# Changing a minibinder against a Spo0E like protein

Our target is the Spo0E like sporulation regulatory protein from Sinobaca, possibly just one domain of it.

Target sequence: MSTPIHTKEQHLDYLQKQFGLIQQMVSGLPSDQADIEDLERLEKMLDNLMIKIQQFKPDWKEQGES

Starting binder: SLEEDLERLEEEVGDDPAAQHLYRILSFPVSMVESGDPIDEDDLEIILDMILDAEKKGKIPKNVYRRMRLILELAEQAAKS

Predicted structure:
Amino acid sequence: MSTPIHTKEQHLDYLQKQFGLIQQMVSGLPSDQADIEDLERLEKMLDNLMIKIQQFKPDWKEQGES
Amino acid sequence: SLEEDLERLEEEVGDDPAAQHLYRILSFPVSMVESGDPIDEDDLEIILDMILDAEKKGKIPKNVYRRMRLILELAEQAAKS
Repeated sequence: MSTPIHTKEQHLDYLQKQFGLIQQMVSGLPSDQADIEDLERLEKMLDNLMIKIQQFKPDWKEQGES
Repeated sequence: SLEEDLERLEEEVGDDPAAQHLYRILSFPVSMVESGDPIDEDDLEIILDMILDAEKKGKIPKNVYRRMRLILELAEQAAKS
């Protein structure tokens, strides 16, 4: 929170890791054993990611547009 | 250390596809700790639910489940410090 350039870098690193996690979740779902609960967990993960992106937006506006 | 616990887990998981899948997922919160990145508690809850569900369905044995849970708890505690 204290340094603008490190904040964006940290946010991009987080996003990169979160997309990697989501990809790993999907890639390991066997089509013959996957169920609705697997989709619901994926949905929750995507919802969490959307919330984080919305939280990042004001920080990027303060650092990039001031 | 978390790295040592992950190495032990990798040995216990072997070539089992279901356990390998969860092992790869578990390495993400460990990676967050190692990078000094914040860990989202909501994501940890989802990962915990995945490993618990796998144990309930008999996809992983109890000893593997216990090590996975320990690693998650240690990662969460490390992120708080």

All the structures and binding effects we discuss are computed rather than measured.

## R67Q

We begin in the binder's helix 4, where Arg67 makes no lasting contact with the target. Relative to the starting design, R67Q is predicted to bind about the same. Glutamine finds no steady partner either, which may be why, and the start remains our working design.

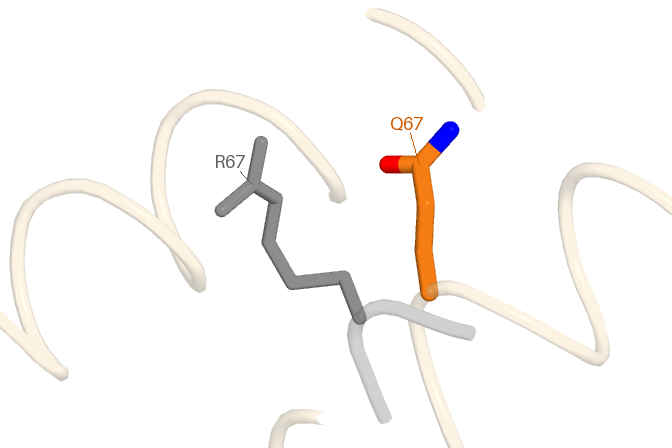
R67Q, with the old side chain gray and the new one orange; target residues, blue in close-ups, are too distant to appear here. Here and below, any dashes link polar atoms that lie close in one sampled model; a bond that most other predictions lack is treated as absent in the text.

## K59R

The binder's Lys59, in a loop, just grazes target Gln33. For K59R, the model predicts unaltered binding. Arginine hydrogen-bonds to that residue's backbone and forms a salt bridge with target Asp38, without apparent benefit, so lysine stays.

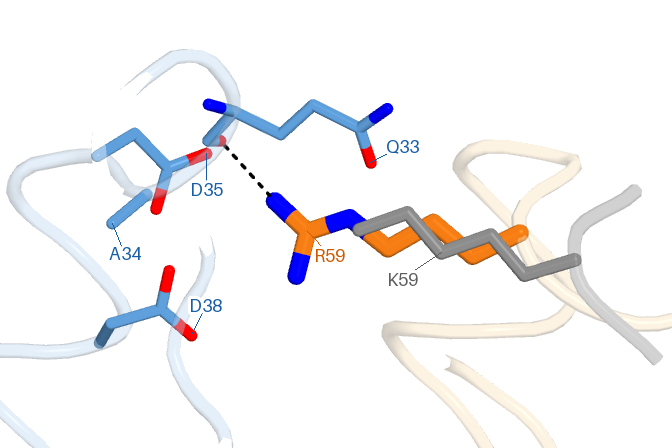
K59R beside target Gln33, Ala34, Asp35 and Asp38.

## P38N

Another binder loop residue, Pro38, brushes target Tyr14. Carrying P38N, the binder is expected to attach about as firmly. Asparagine's contact is equally faint, a likely explanation, and we leave it behind.

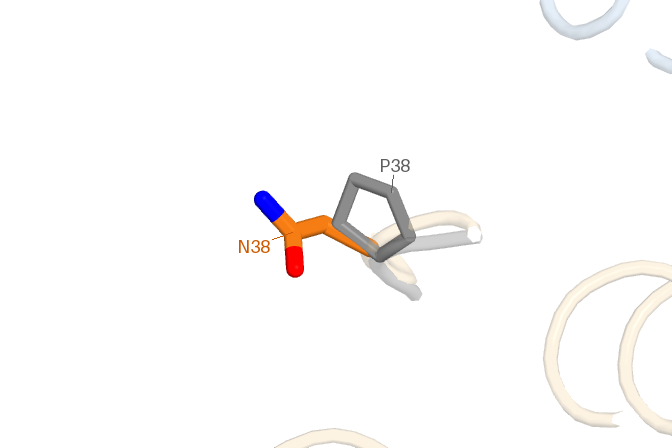
P38N, with no target residue near enough to draw.

## D40N

In the same loop, Asp40 lies at the fringe of target Tyr14 and Lys52. Relative to the working design, D40N is predicted to bind better, and we keep it. Asparagine only skims those two and target Asn48, so contacts don't explain the gain. Perhaps it helps to remove a charge from this very acidic stretch of the binder.

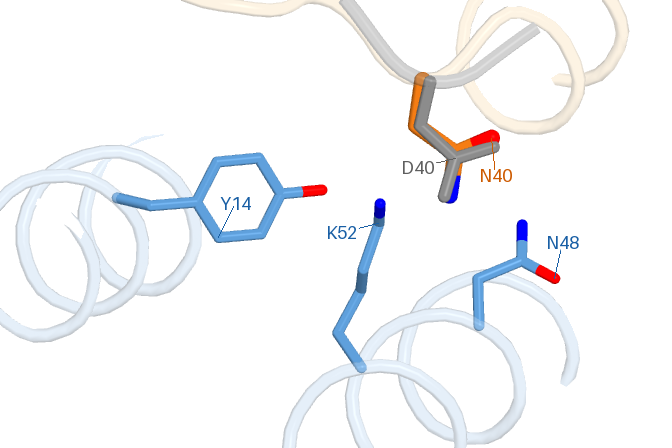
D40N with target Tyr14, Asn48 and Lys52.

## K59H

Back to the binder's Lys59 and its glancing contact with target Gln33. Modelled binding with K59H is about unchanged. Histidine touches just as lightly, and with three side chains faring alike, this position looks tolerant. Lysine stays.

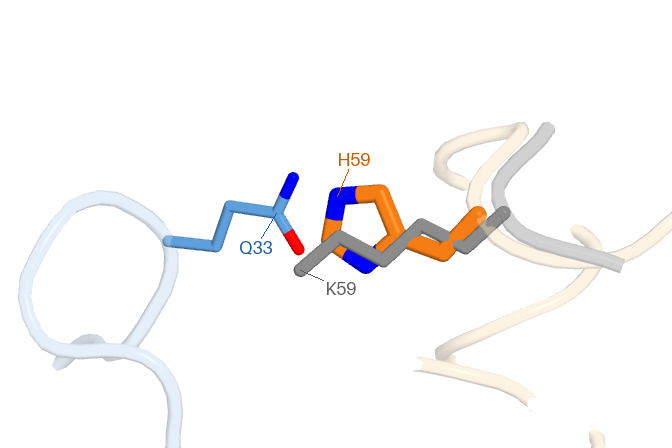
K59H next to target Gln33.

## P38Y+I46Q+D49W

The binder's Pro38 grazes target Tyr14. In helix 3, its Ile46 rests against target Arg41, Lys44 and Met45, and its Asp49 forms a salt bridge with that arginine. Carrying P38Y+I46Q+D49W, the binder is predicted to attach far less firmly.

Tyrosine meets target Tyr14 and Lys52, but glutamine keeps only Arg41, and tryptophan finds no stable partner. The binder's Asp53 and Lys57 also lose their salt bridges. Lost nonpolar packing and charge pairing could both matter, though we can't single out one change.

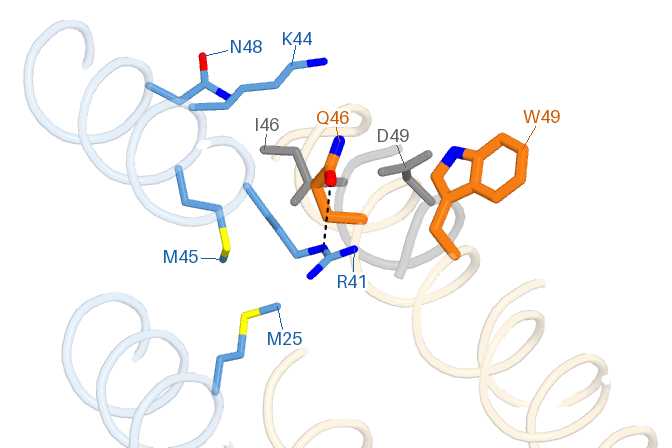
I46Q+D49W among target Met25, Arg41, Lys44, Met45 and Asn48.

## D43N

Asp43, in the binder's helix 3, hydrogen-bonds to target Gln18 and Asn48 and leans on Met45. Relative to the working design, D43N is expected to bind worse. Asparagine retains all these contacts, so the cause is not obvious. A charged carboxylate may simply accept stronger hydrogen bonds from the target's amides. Aspartate stays.

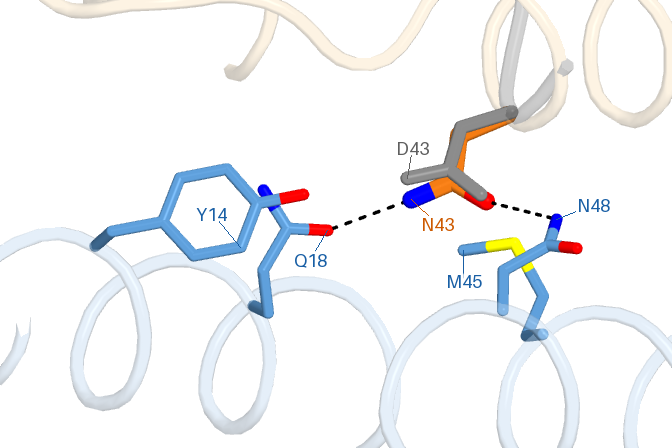
D43N with target Tyr14, Gln18, Met45 and Asn48.

## F28Y

Over in helix 2, the binder's Phe28 covers target Gly20, Leu21 and Gln24. The model predicts essentially unaltered binding for F28Y. Tyrosine sits on Gly20 and Leu21 and hydrogen-bonds to the glycine's backbone, perhaps only repaying the cost of taking its hydroxyl out of water. We keep phenylalanine.

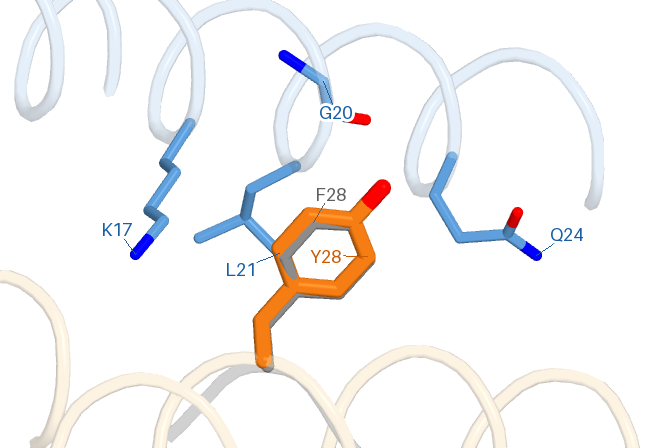
F28Y against target Lys17, Gly20, Leu21 and Gln24.

## F28M+I46D+M50K

This variant replaces the binder's Phe28, on the patch around target Leu21, along with its Ile46 and Met50, which both touch target Arg41 from helix 3. Carrying F28M+I46D+M50K, the binder is expected to attach much less firmly.

The model cannot place it reliably, so we have no new contacts to read. Losing an aromatic ring while putting charges at two nonpolar positions plausibly disrupts the interface, but the effects can't be separated.

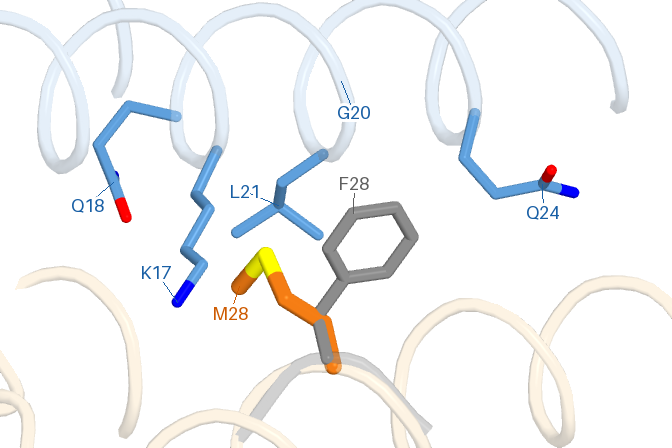
F28M, laid onto the earlier design's pose, with target Lys17, Gln18, Gly20, Leu21 and Gln24.

## P38E+I46V+N63D

Here the binder's Pro38 skims target Tyr14, its Ile46 lies on target Arg41, Lys44 and Met45, and its Asn63, in helix 4, has no steady partner. Relative to the working design, P38E+I46V+N63D is predicted to bind better, and all three changes go forward.

Glutamate forms a salt bridge with target Lys52, valine preserves isoleucine's contacts, and aspartate stays off the interface. The binder's Met50 also reaches target Met25. The new charge pair is a tempting explanation, but no variant isolates it.

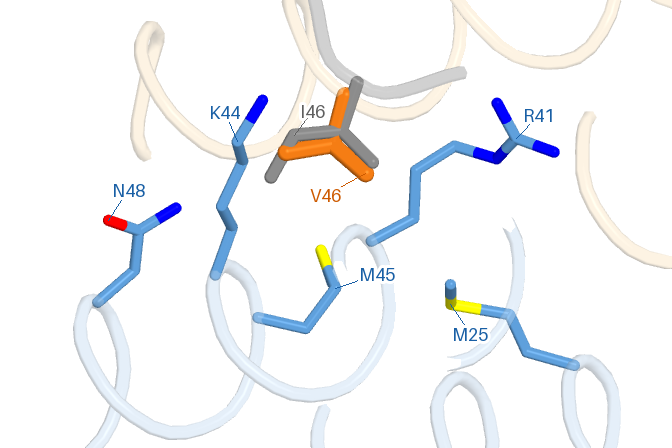
I46V among target Met25, Arg41, Lys44, Met45 and Asn48.

## A18M

Ala18, in the binder's helix 2, makes no lasting target contact. For A18M, the model predicts improved binding, and it joins the working design.

Methionine reaches Pro30 and Gln33 in a target loop. The binder's Pro17 now meets Pro30 too, and its His21 hydrogen-bonds to the backbone of target Gly28 and Leu29, although its Met50 leaves target Met25. The longer nonpolar side chain seems to settle this end of the helix against the loop.

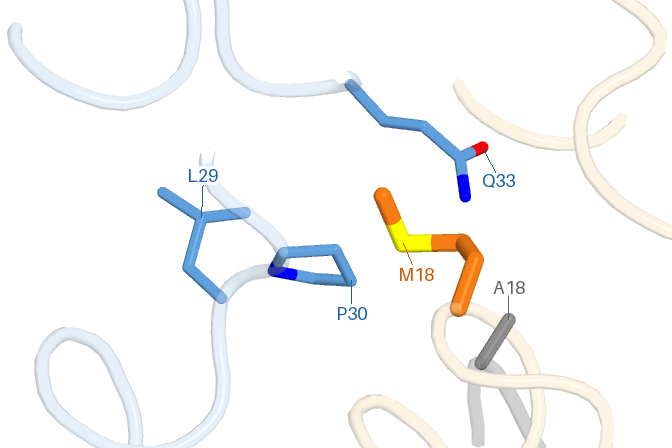
A18M beside target Leu29, Pro30 and Gln33.

## F28Y

In the updated working design, Phe28 still covers target Gly20, Leu21 and Gln24. Carrying F28Y, the binder is predicted to attach about as firmly. Tyrosine keeps all three contacts and again bonds to the glycine's backbone, suggesting that the shared ring is what counts. Phenylalanine stays.

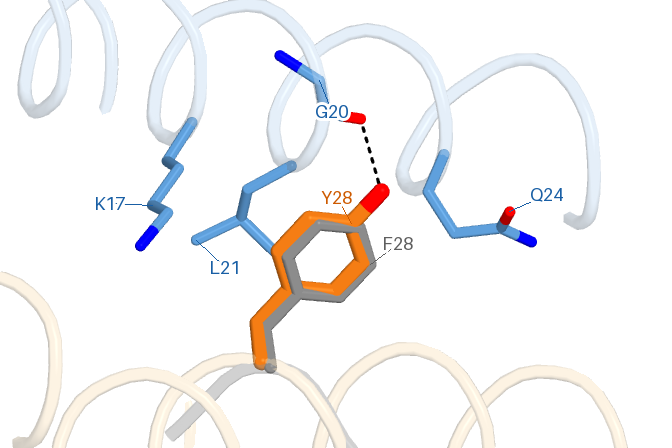
F28Y with target Lys17, Gly20, Leu21 and Gln24.

## P17A

The binder's Pro17, in helix 2, rests on target Pro30. Relative to the working design, P17A is expected to bind about the same. Alanine maintains the contact, so a small nonpolar side chain may be enough. We retain proline.

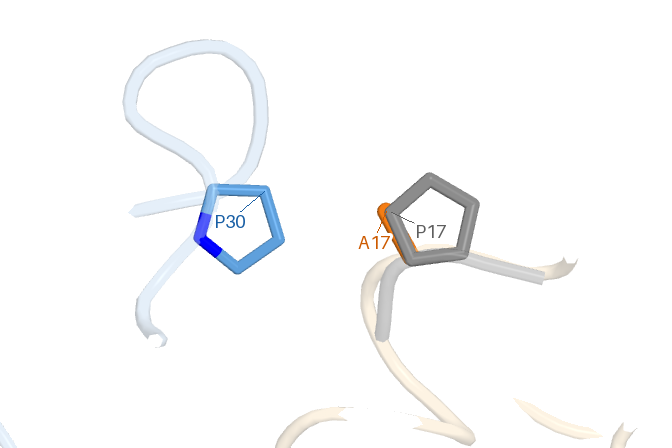
P17A next to target Pro30.

## N40I

The binder's loop residue Asn40 lightly touches target Tyr14, Asn48 and Lys52. The model predicts impaired binding for N40I. Notice that isoleucine actually packs against Tyr14 and Lys52, so added contact is no guarantee of a gain. Asparagine, which stays, outdoes both aspartate and isoleucine, suggesting that this loop prefers a neutral polar residue here.

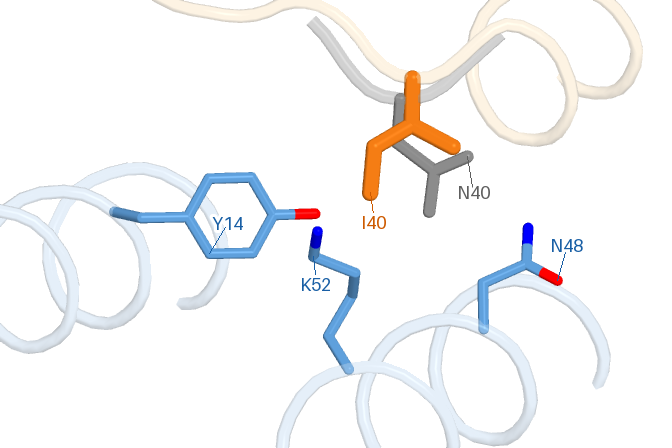
N40I with target Tyr14, Asn48 and Lys52.

## P17A+F28Y+M50Y

The binder's Pro17 touches target Pro30, its Phe28 the patch around target Leu21, and its Met50 target Arg41. Carrying P17A+F28Y+M50Y, the binder is expected to attach less firmly.

Alanine holds its contact, binder Tyr50 spans target Met25 and Arg41, and binder Tyr28 shifts toward target Lys17. Meanwhile, the binder's Arg24 and Ile25 lose target Gln24 and Leu21, respectively. Since the first two changes are neutral alone, we might suspect the bulk of Tyr50, though the combination could be responsible.

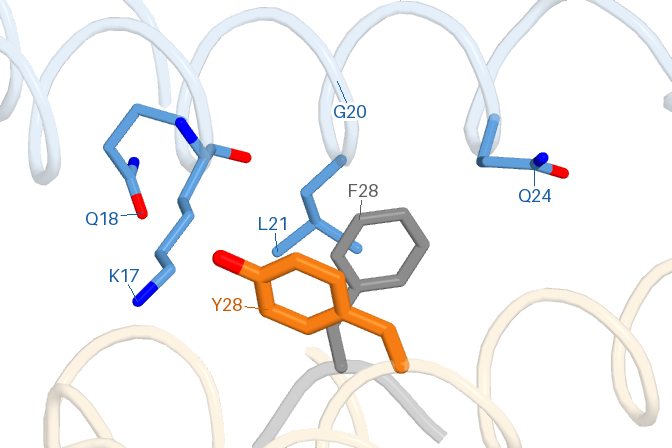
F28Y amid target Lys17, Gln18, Gly20, Leu21 and Gln24.

## D42M

Asp42, in the binder's helix 3, hydrogen-bonds through its backbone to target Asn48. Relative to the working design, D42M is predicted to bind about the same. Methionine adds packing on Asn48 and keeps the bond, which presumably needs no particular side chain. Aspartate stays.

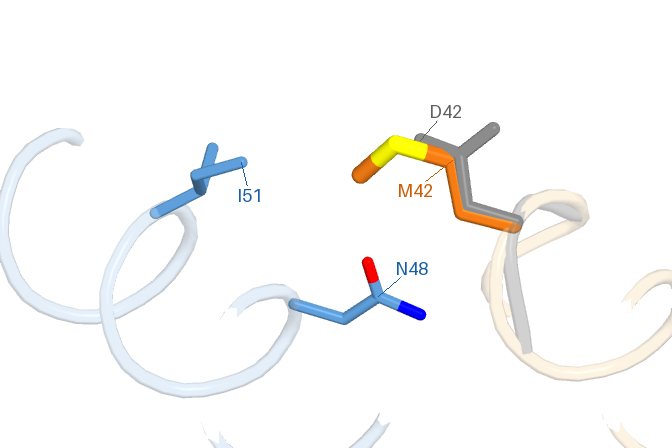
D42M beside target Asn48 and Ile51.

## R24Q

The binder's Arg24, in helix 2, lies against the target's Gln24. Computed binding for R24Q is about unaltered. Glutamine makes the same contact, so the charge seems dispensable, but the working design keeps arginine.

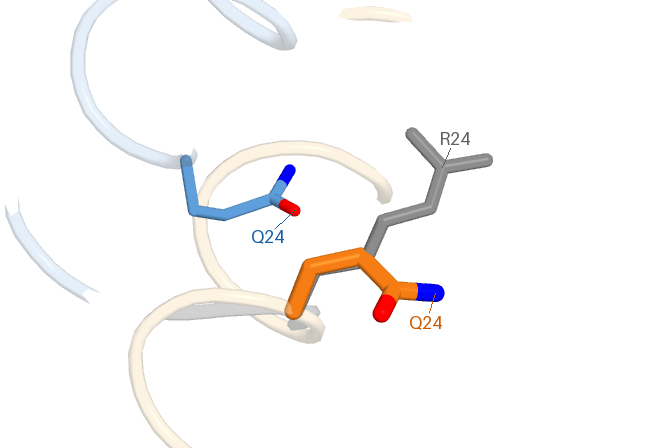
R24Q next to target Gln24.

## H21N

His21, in the binder's helix 2, nestles against target Met25, Gly28, Leu29 and Pro30, hydrogen-bonding to the loop's backbone. Carrying H21N, the binder is predicted to attach less firmly.

Asparagine still touches Gly28 but bonds to target Gln24 instead. The binder's Pro17 and Met18 lose target Pro30 and Gln33, respectively. Histidine, which we keep, likely offers a mix of reach, flat surface and hydrogen bonding that the smaller amide can't match.

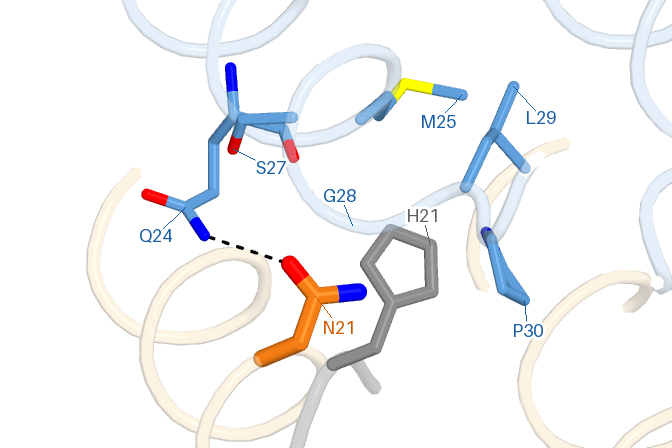
H21N with target Gln24, Met25, Ser27, Gly28, Leu29 and Pro30.

## I25L+V46A+D53Q

From helix 2, the binder's Ile25 contacts target Leu21, Gln24 and Met25. From helix 3, its Val46 meets target Arg41, Lys44 and Met45, and its Asp53 pairs with that arginine. Relative to the working design, I25L+V46A+D53Q is expected to bind far worse.

Leucine loses Leu21, alanine reaches only Arg41, and glutamine gives up the salt bridge. The binder's Asp43 also parts from target Met45 and Asn48. Thinner packing and the missing charge may both contribute, in shares we can't assign.

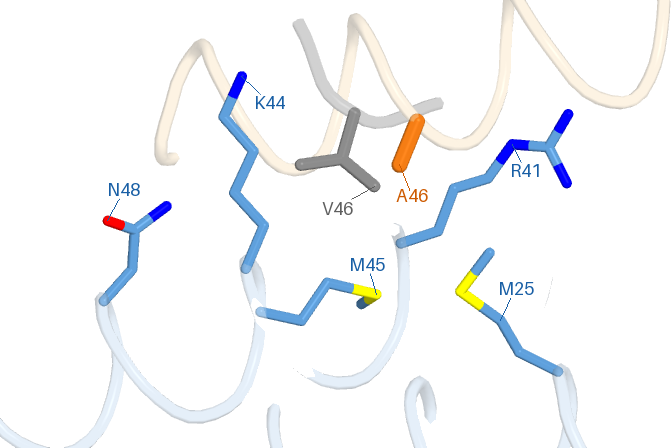
V46A among target Met25, Arg41, Lys44, Met45 and Asn48.

## A18M+P38E+D40N+I46V+N63D

Our best design carries these five changes. Its interface is confidently modelled, and it is predicted to bind far better than the start.

Final binder: SLEEDLERLEEEVGDDPMAQHLYRILSFPVSMVESGDEINEDDLEVILDMILDAEKKGKIPKDVYRRMRLILELAEQAAKS

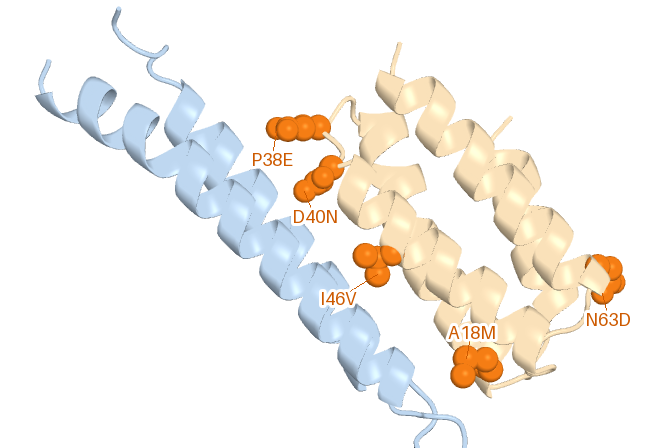
The whole final complex, target pale blue and binder pale orange, with side chains that differ from the start as orange spheres.

So what does this target want? Along the binder's helix 2, the predictions favor nonpolar cover for target Leu21 and Met25, supplied by Ile25 and an aromatic ring at 28. They also favor Met18 and His21 against the target's loop around Pro30.

Along helix 3, they favor a charged hydrogen-bond acceptor at 43, a branched nonpolar residue at 46, and methionine at 50. The binder's Asp49 and Asp53 pair with target Arg41, and its Lys57 with target Asp35 and Glu37. Between the helices, they favor neutral, polar Asn40 and possibly Glu38 facing target Lys52. Remember that binder positions 25, 46, 49, 50 and 53 change only in groups, and 57 never does, so their roles are less certain.

The predictions argue against asparagine at 21 or 43, isoleucine at 40, and combinations that make the central nonpolar residues smaller or polar while stripping salt bridges from target Arg41.